# Side-chain chemistry of a minibinder against a DUF3024 domain

A protein surface made largely of loops, with aromatic and aliphatic groups scattered among charges, poses a mixed chemical problem. A binder must cover the nonpolar patches while compensating any polar group that it takes away from water. The site examined here, on a DUF3024 domain-containing protein from Actinomycetes, was of this kind, and the binder was a helical miniprotein of 88 residues.

Target sequence: MAAVSTPEIHVRRIASYCAGRVPNHLRDQVQVVHNVRGSAVTIIETRPPWDGSDGEWTRRPIAQLRYDRRRWRLWWPDRRNRWHAVDAPAAHSPDPLLEILDDPTRAPFW

Starting binder sequence: MTENERRVEFLIGKVRRLVADPGIDSGFLQREIFYAIRAVGDKLPDDPELAARALDAVLEQARKALDPEQVEAVRAQVEETKRELRAQ

Every structure was computed, and every binding outcome was inferred from those models without measurement.

In the starting model, binder R7, F10 and L11 on helix 1, A39 and K43 on helix 2, and loop residue L44 gathered around target W50. Binder F28 lay against target V22, P23, L26 and V30, while binder E32 and Y35 met target R47. Each candidate was compared with the parent, the best design up to that point. Mutations always refer to the binder.

## R17H+E32I+L44Q

Predicted affinity after R17H+E32I+L44Q stood far below that of the parent. The mutations removed side chains that had formed salt bridges to target D28 and R47 and covered target W50. No reliable bound arrangement emerged, so neither the new contacts nor each mutation's share could be assessed.

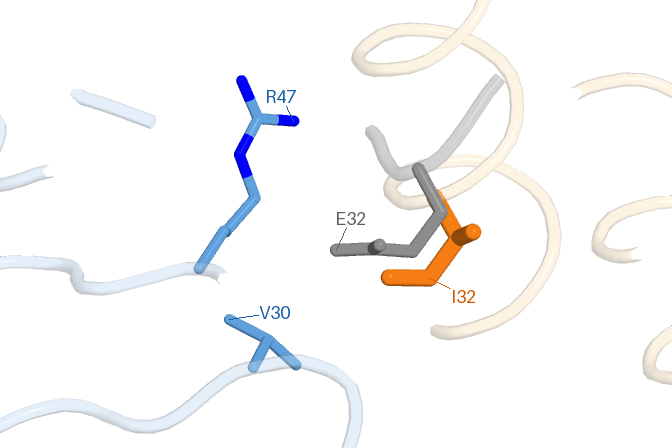
E32I beside target V30 and R47, with the old side chain gray, the new one orange and target residues blue. The close-ups each come from a single predicted structure, whose polar contacts are dashed; the discussion ignores those that don't recur across predictions.

## L11S+Y35W+A39L

On a first computational pass, L11S+Y35W+A39L seemed binding-neutral. Binder S11 and L39 both still rested on target W50, and binder W35 extended from target R47 to R60. The smaller side chain at position 11 and the larger one at 39 may have offset each other. The parent was retained.

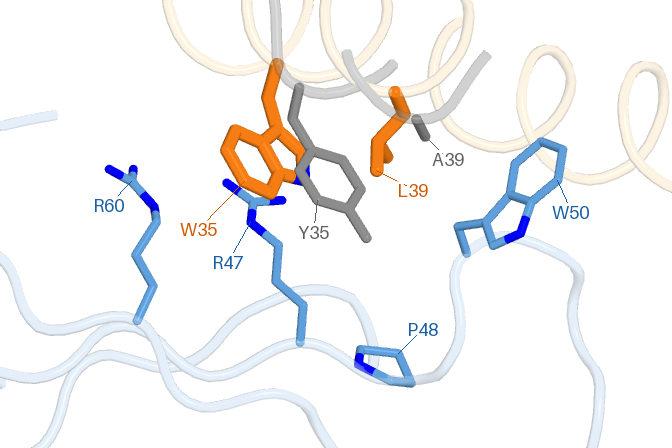
Y35W+A39L with target R47, P48, W50 and R60.

## R17K+Y35D+R38F

For the R17K+Y35D+R38F variant, computed affinity declined steeply. Binder D35 gained a salt bridge to target R47, but binder K17 lost the one to target D28, and binder F38 found no lasting partner. An added ion pair did not guarantee a better interface.

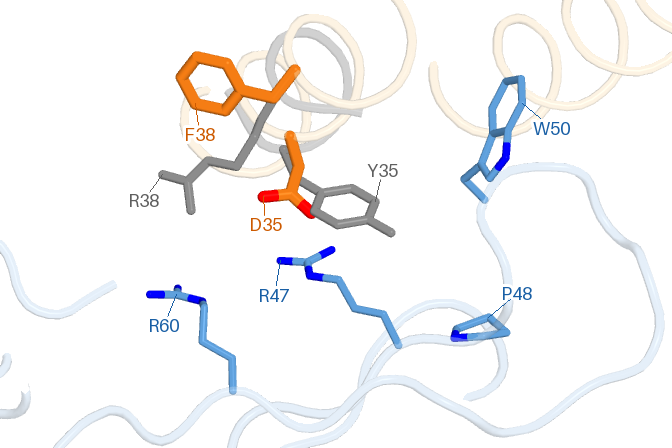
Y35D+R38F with target R47, P48, W50 and R60.

## R7H+K14E+A39K

The effect of R7H+K14E+A39K was to lower predicted affinity greatly. Binder H7 stayed against target W50 and D51 but lost the salt bridge to D51. Binder E14 only grazed target Q29, while binder K39 still lay on target W50. Three changes of charge arrived together, and their effects could not be separated.

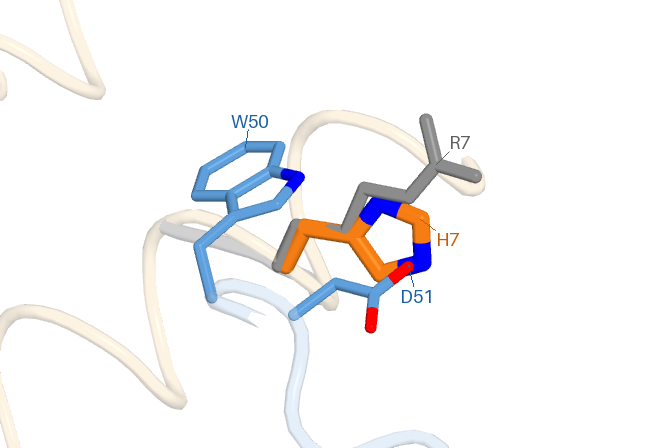
R7H with target W50 and D51.

## K14R

Modelled affinity after K14R stood above that of the parent. The lysine on helix 1 had simply rested against target Q29, whereas arginine kept that contact and added a hydrogen bond. Its broad guanidinium group suits an amide partner, a benefit that apparently outweighed its proximity to the positive target R47. This candidate became the parent.

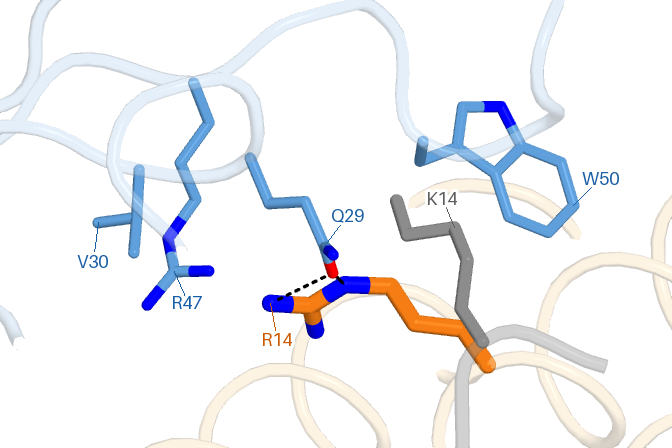
K14R with target Q29, V30, R47 and W50.

## Y35F

In the prediction, Y35F seemed to hurt binding. The ring on helix 2 still lay against target R47 and now also reached target W50. Only the hydroxyl had been removed, so some polarity on the ring may be useful here, although no lost contact accounted for the result.

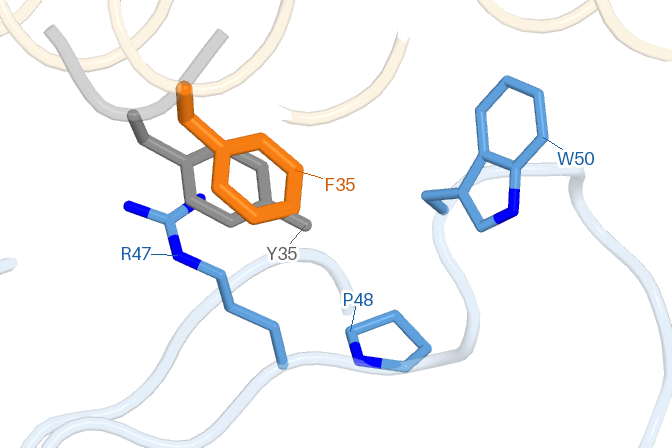
Y35F with target R47, P48 and W50.

## F10M+D21E+E32Q

For the F10M+D21E+E32Q variant, predicted affinity fell sharply. The binder shifted on the target, and its M10 kept target D51 and G52 but lost W50. Binder E21 retained the hydrogen bond to target H25 and reached P23 and L26. Binder Q32 exchanged the salt bridge for hydrogen bonds to target E45 and R47, which may have been a poor substitute.

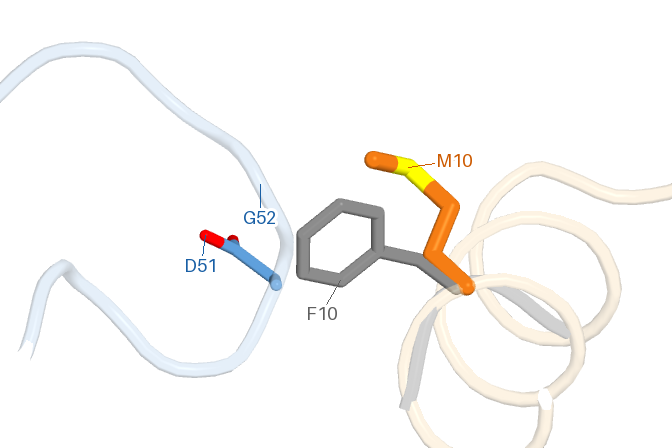
F10M with target D51 and G52, the old binder laid onto the new pose.

## F28V

F28V left computed affinity about unchanged. Phenylalanine on helix 2 had spanned target V22, P23, L26 and V30, whereas valine reached only P23. A salt bridge gained between binder R6 and target D51 may have compensated, or the broad nonpolar contact was worth less than it appeared. The parent kept F28.

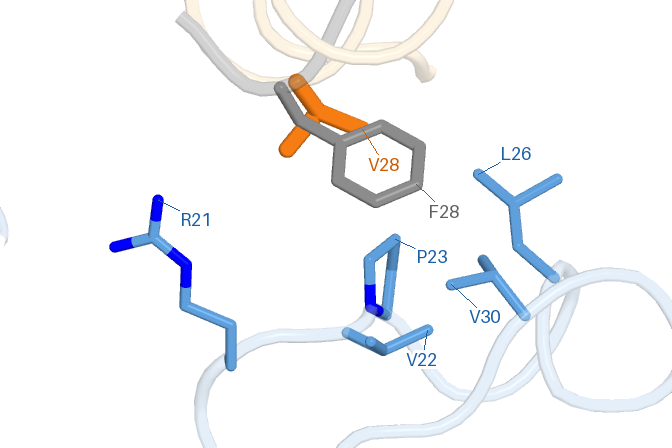
F28V with target R21, V22, P23, L26 and V30.

## L11Y+R14T+R31V

Predicted affinity after L11Y+R14T+R31V stood far below the parent's. Binder Y11 remained on target W50, but the short T14 lost the hydrogen bond to target Q29, and binder V31 scarcely reached target R21 or W110. Relieving like-charge approaches at positions 14 and 31 evidently did not offset the losses.

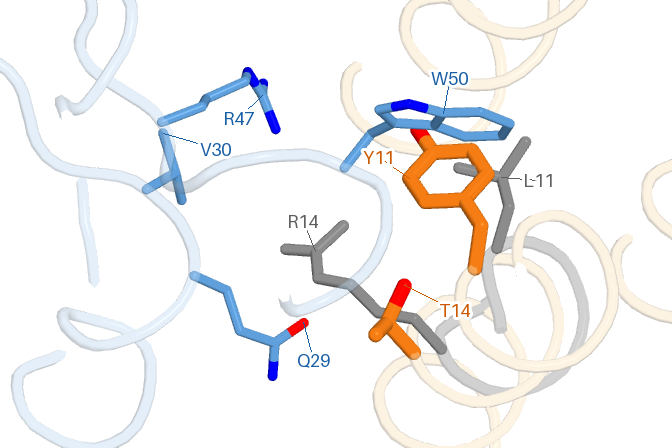
L11Y+R14T with target Q29, V30, R47 and W50.

## D21Y+F28L+Y35Q

As modelled, D21Y+F28L+Y35Q seemed to hurt binding severely. Binder Y21 lay on target H25 and L26 without the former hydrogen bond, binder L28 kept only target V30, and binder Q35 hardly met target R47. The whole binder also moved, which obscured the individual effects.

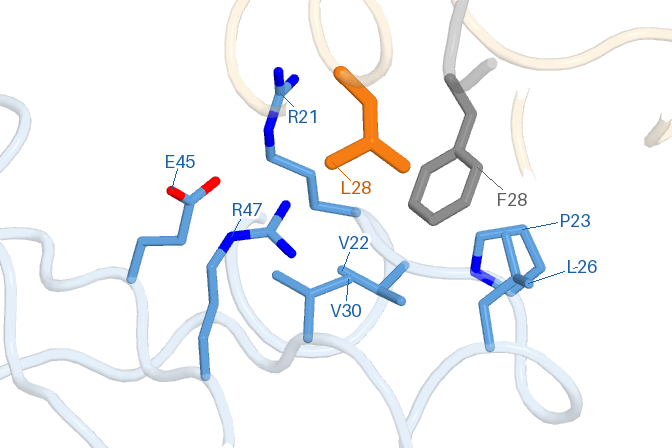
F28L with target R21, V22, P23, L26, V30, E45 and R47.

## R7H

For the R7H variant, computed affinity declined markedly. Histidine still touched target W50 and D51, but, being shorter and mostly uncharged, formed no salt bridge. Binder A39 and L44 also lost contact with target W50. This single mutation suggested that the arginine both paired with the aspartate and helped seat the binder around the tryptophan.

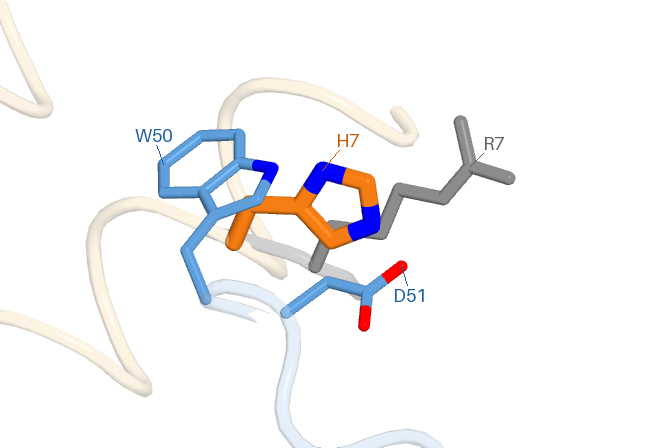
R7H with target W50 and D51.

## R7I+L18P+E32Y

R7I+L18P+E32Y lowered predicted affinity drastically. The complex could not be modelled with confidence, leaving no new contacts to interpret. The mutations removed the charged partners of target D51 and R47, and replaced the leucine on target L26 with a proline, which could disturb helix 1.

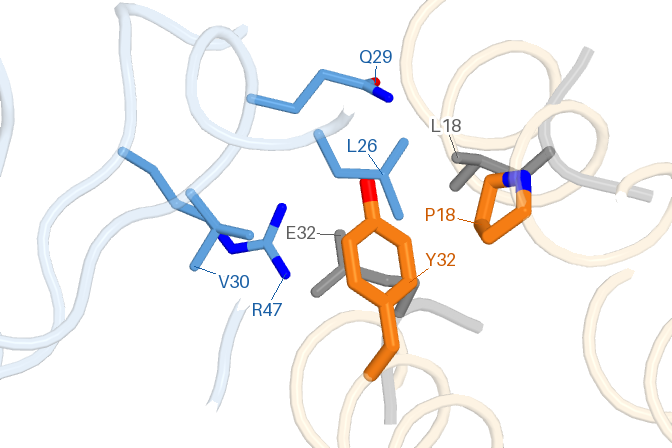
L18P+E32Y with target L26, Q29, V30 and R47.

## D21E+E69Q+Q77F

Expected affinity after D21E+E69Q+Q77F stood above that of the parent. In the binder's loop, the longer E21 kept the hydrogen bond to target H25 and also lay against that residue. On helix 4, Q69 and F77 only brushed target T105 and P108, where their predecessors had made no lasting contact.

Elsewhere, binder Q30 and R31 gained hydrogen bonds to the backbone of target P104 and R21, respectively, although binder R31 left target W110. The gain may therefore have been partly indirect, and no single mutation could be credited. All three were carried into the new parent.

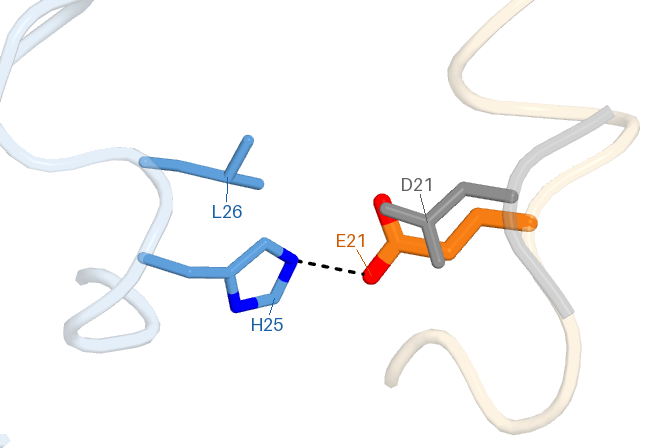
D21E with target H25 and L26.

## R38K

In the calculation, R38K seemed to hurt binding. Although close to the positive target R60, the arginine on helix 2 had hydrogen-bonded to the backbone of target W110. Lysine held no stable contact, and the backbone bonds made by binder Q30 and R31 also disappeared. Arginine's reach and geometry probably mattered, since the charge was conserved.

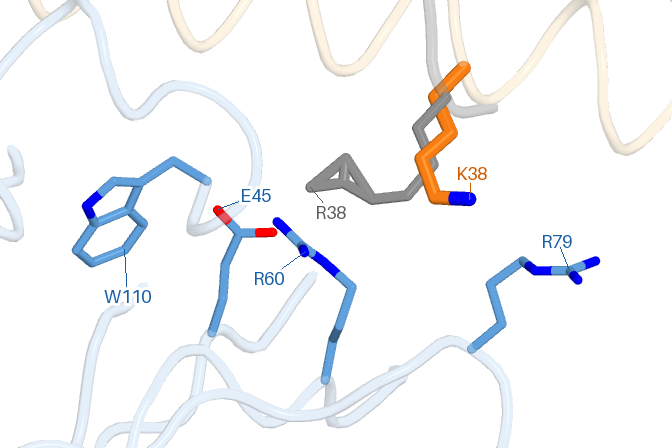
R38K with target E45, R60, R79 and W110.

## R7H+E32Q+F77M

For the R7H+E32Q+F77M variant, modelled affinity dropped substantially. Binder H7 again lacked the salt bridge to target D51, binder Q32 offered target R47 only a hydrogen bond, and binder M77 lost the marginal contact with target P108. R7H alone had been costly in the previous parent, so the other mutations could not be judged.

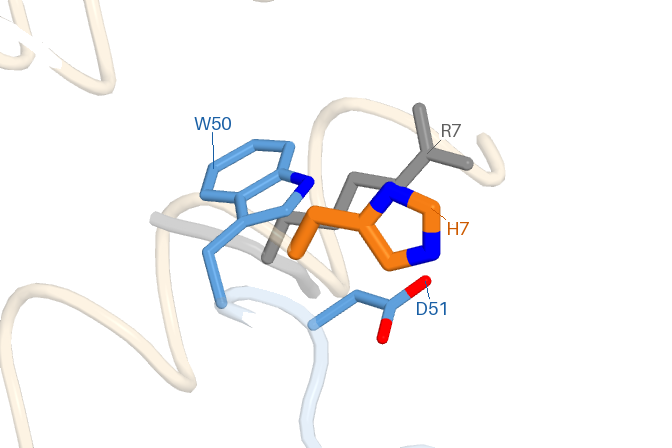
R7H with target W50 and D51.

## E32M

The effect of E32M was to lower computed affinity considerably. Methionine lay against target V30 and R47 but could not replace the salt bridge, and binder R14 lost its hydrogen bond to target Q29. Target R47 thus appeared to need an opposite charge here, consistent with the poor predictions for candidates carrying isoleucine, glutamine or tyrosine.

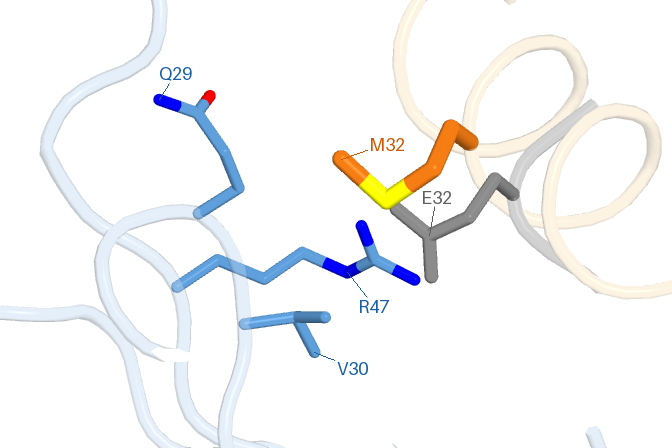
E32M with target Q29, V30 and R47.

## R14E

Predicted affinity after R14E stood below that of the parent. Glutamate removed the like-charge approach to target R47, but formed no salt bridge and hardly touched target Q29. Binder R17 picked up a hydrogen bond to that glutamine, apparently without making up the loss. Direct engagement from position 14 seemed more valuable than avoiding repulsion.

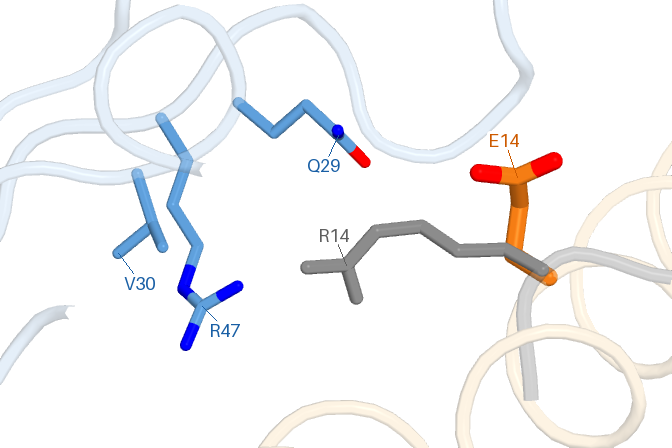
R14E with target Q29, V30 and R47.

## L11F+F28A+E84I

By computation, L11F+F28A+E84I seemed to hurt binding badly. Binder F11 stayed on target W50, but neighboring binder F10 lost it. Binder A28 only skimmed target P23 and L26, and I84 on helix 4 gave up a salt bridge to target R79. With losses in separate regions, no one cause could be identified.

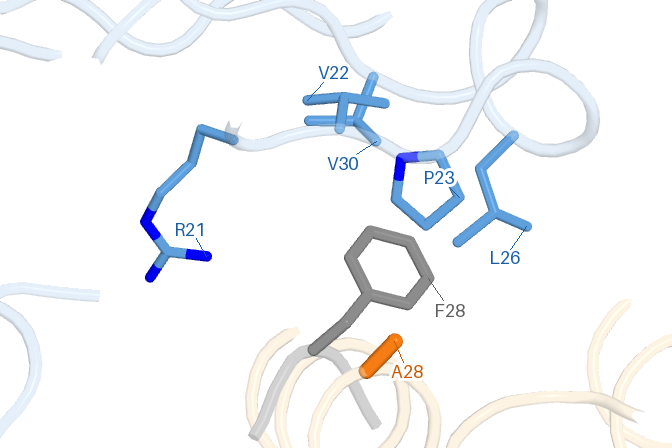
F28A with target R21, V22, P23, L26 and V30.

## F10Y+R14S+F28N

For the F10Y+R14S+F28N variant, predicted affinity declined steeply. Binder Y10 kept target D51 and G52 but left W50, and binder S14 no longer held target Q29. Binder N28 retained only target P23, placing an amide by a nonpolar patch. Any of these changes could have contributed.

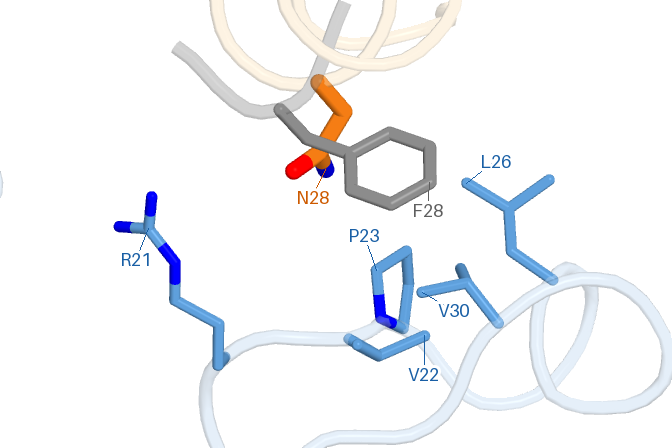
F10Y+R14S+F28N, showing only F28N, with target R21, V22, P23, L26 and V30.

## The final design

The best design overall carried K14R+D21E+E69Q+Q77F. Its interface was modelled with confidence, and its predicted affinity was far above that of the starting binder.

Final binder sequence: MTENERRVEFLIGRVRRLVAEPGIDSGFLQREIFYAIRAVGDKLPDDPELAARALDAVLEQARKALDPQQVEAVRAFVEETKRELRAQ

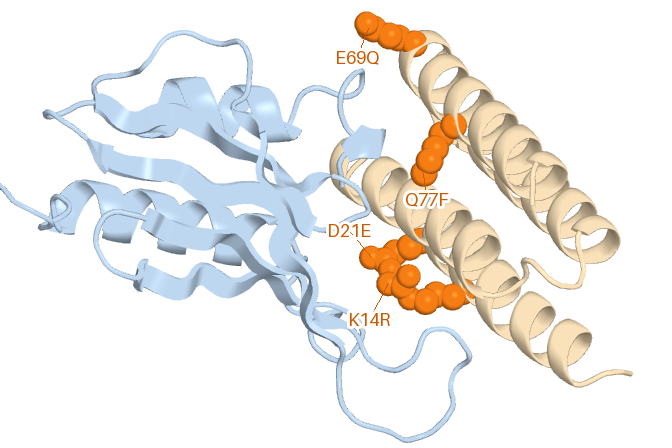
The final complex, with the target pale blue, the binder pale orange and the side chains that differ from the start as orange spheres.

## What this target asks of a binder

The predictions most clearly favored complementary charges at two binder positions: arginine at 7 for target D51, and glutamate at 32 for target R47. They also favored arginine over lysine at binder positions 14 and 38, where it hydrogen-bonded to target Q29 and the backbone of target W110 despite nearby positive charges. Binder position 35 did better with tyrosine than phenylalanine against target R47, and tolerated tryptophan in one combination.

Nonpolar cover of target W50 persisted in the favored designs, with binder F10 contributing and positions 11 and 39 allowing some variation. Binder position 28 accepted phenylalanine or valine beside target P23. Glutamate at binder position 21, facing target H25, was supported only together with Q69 and F77.

The predictions argued against neutralizing binder positions 7 or 32, shortening the arginines at 14 or 38, and trading a specific polar bond for extra packing or for relief from a like charge.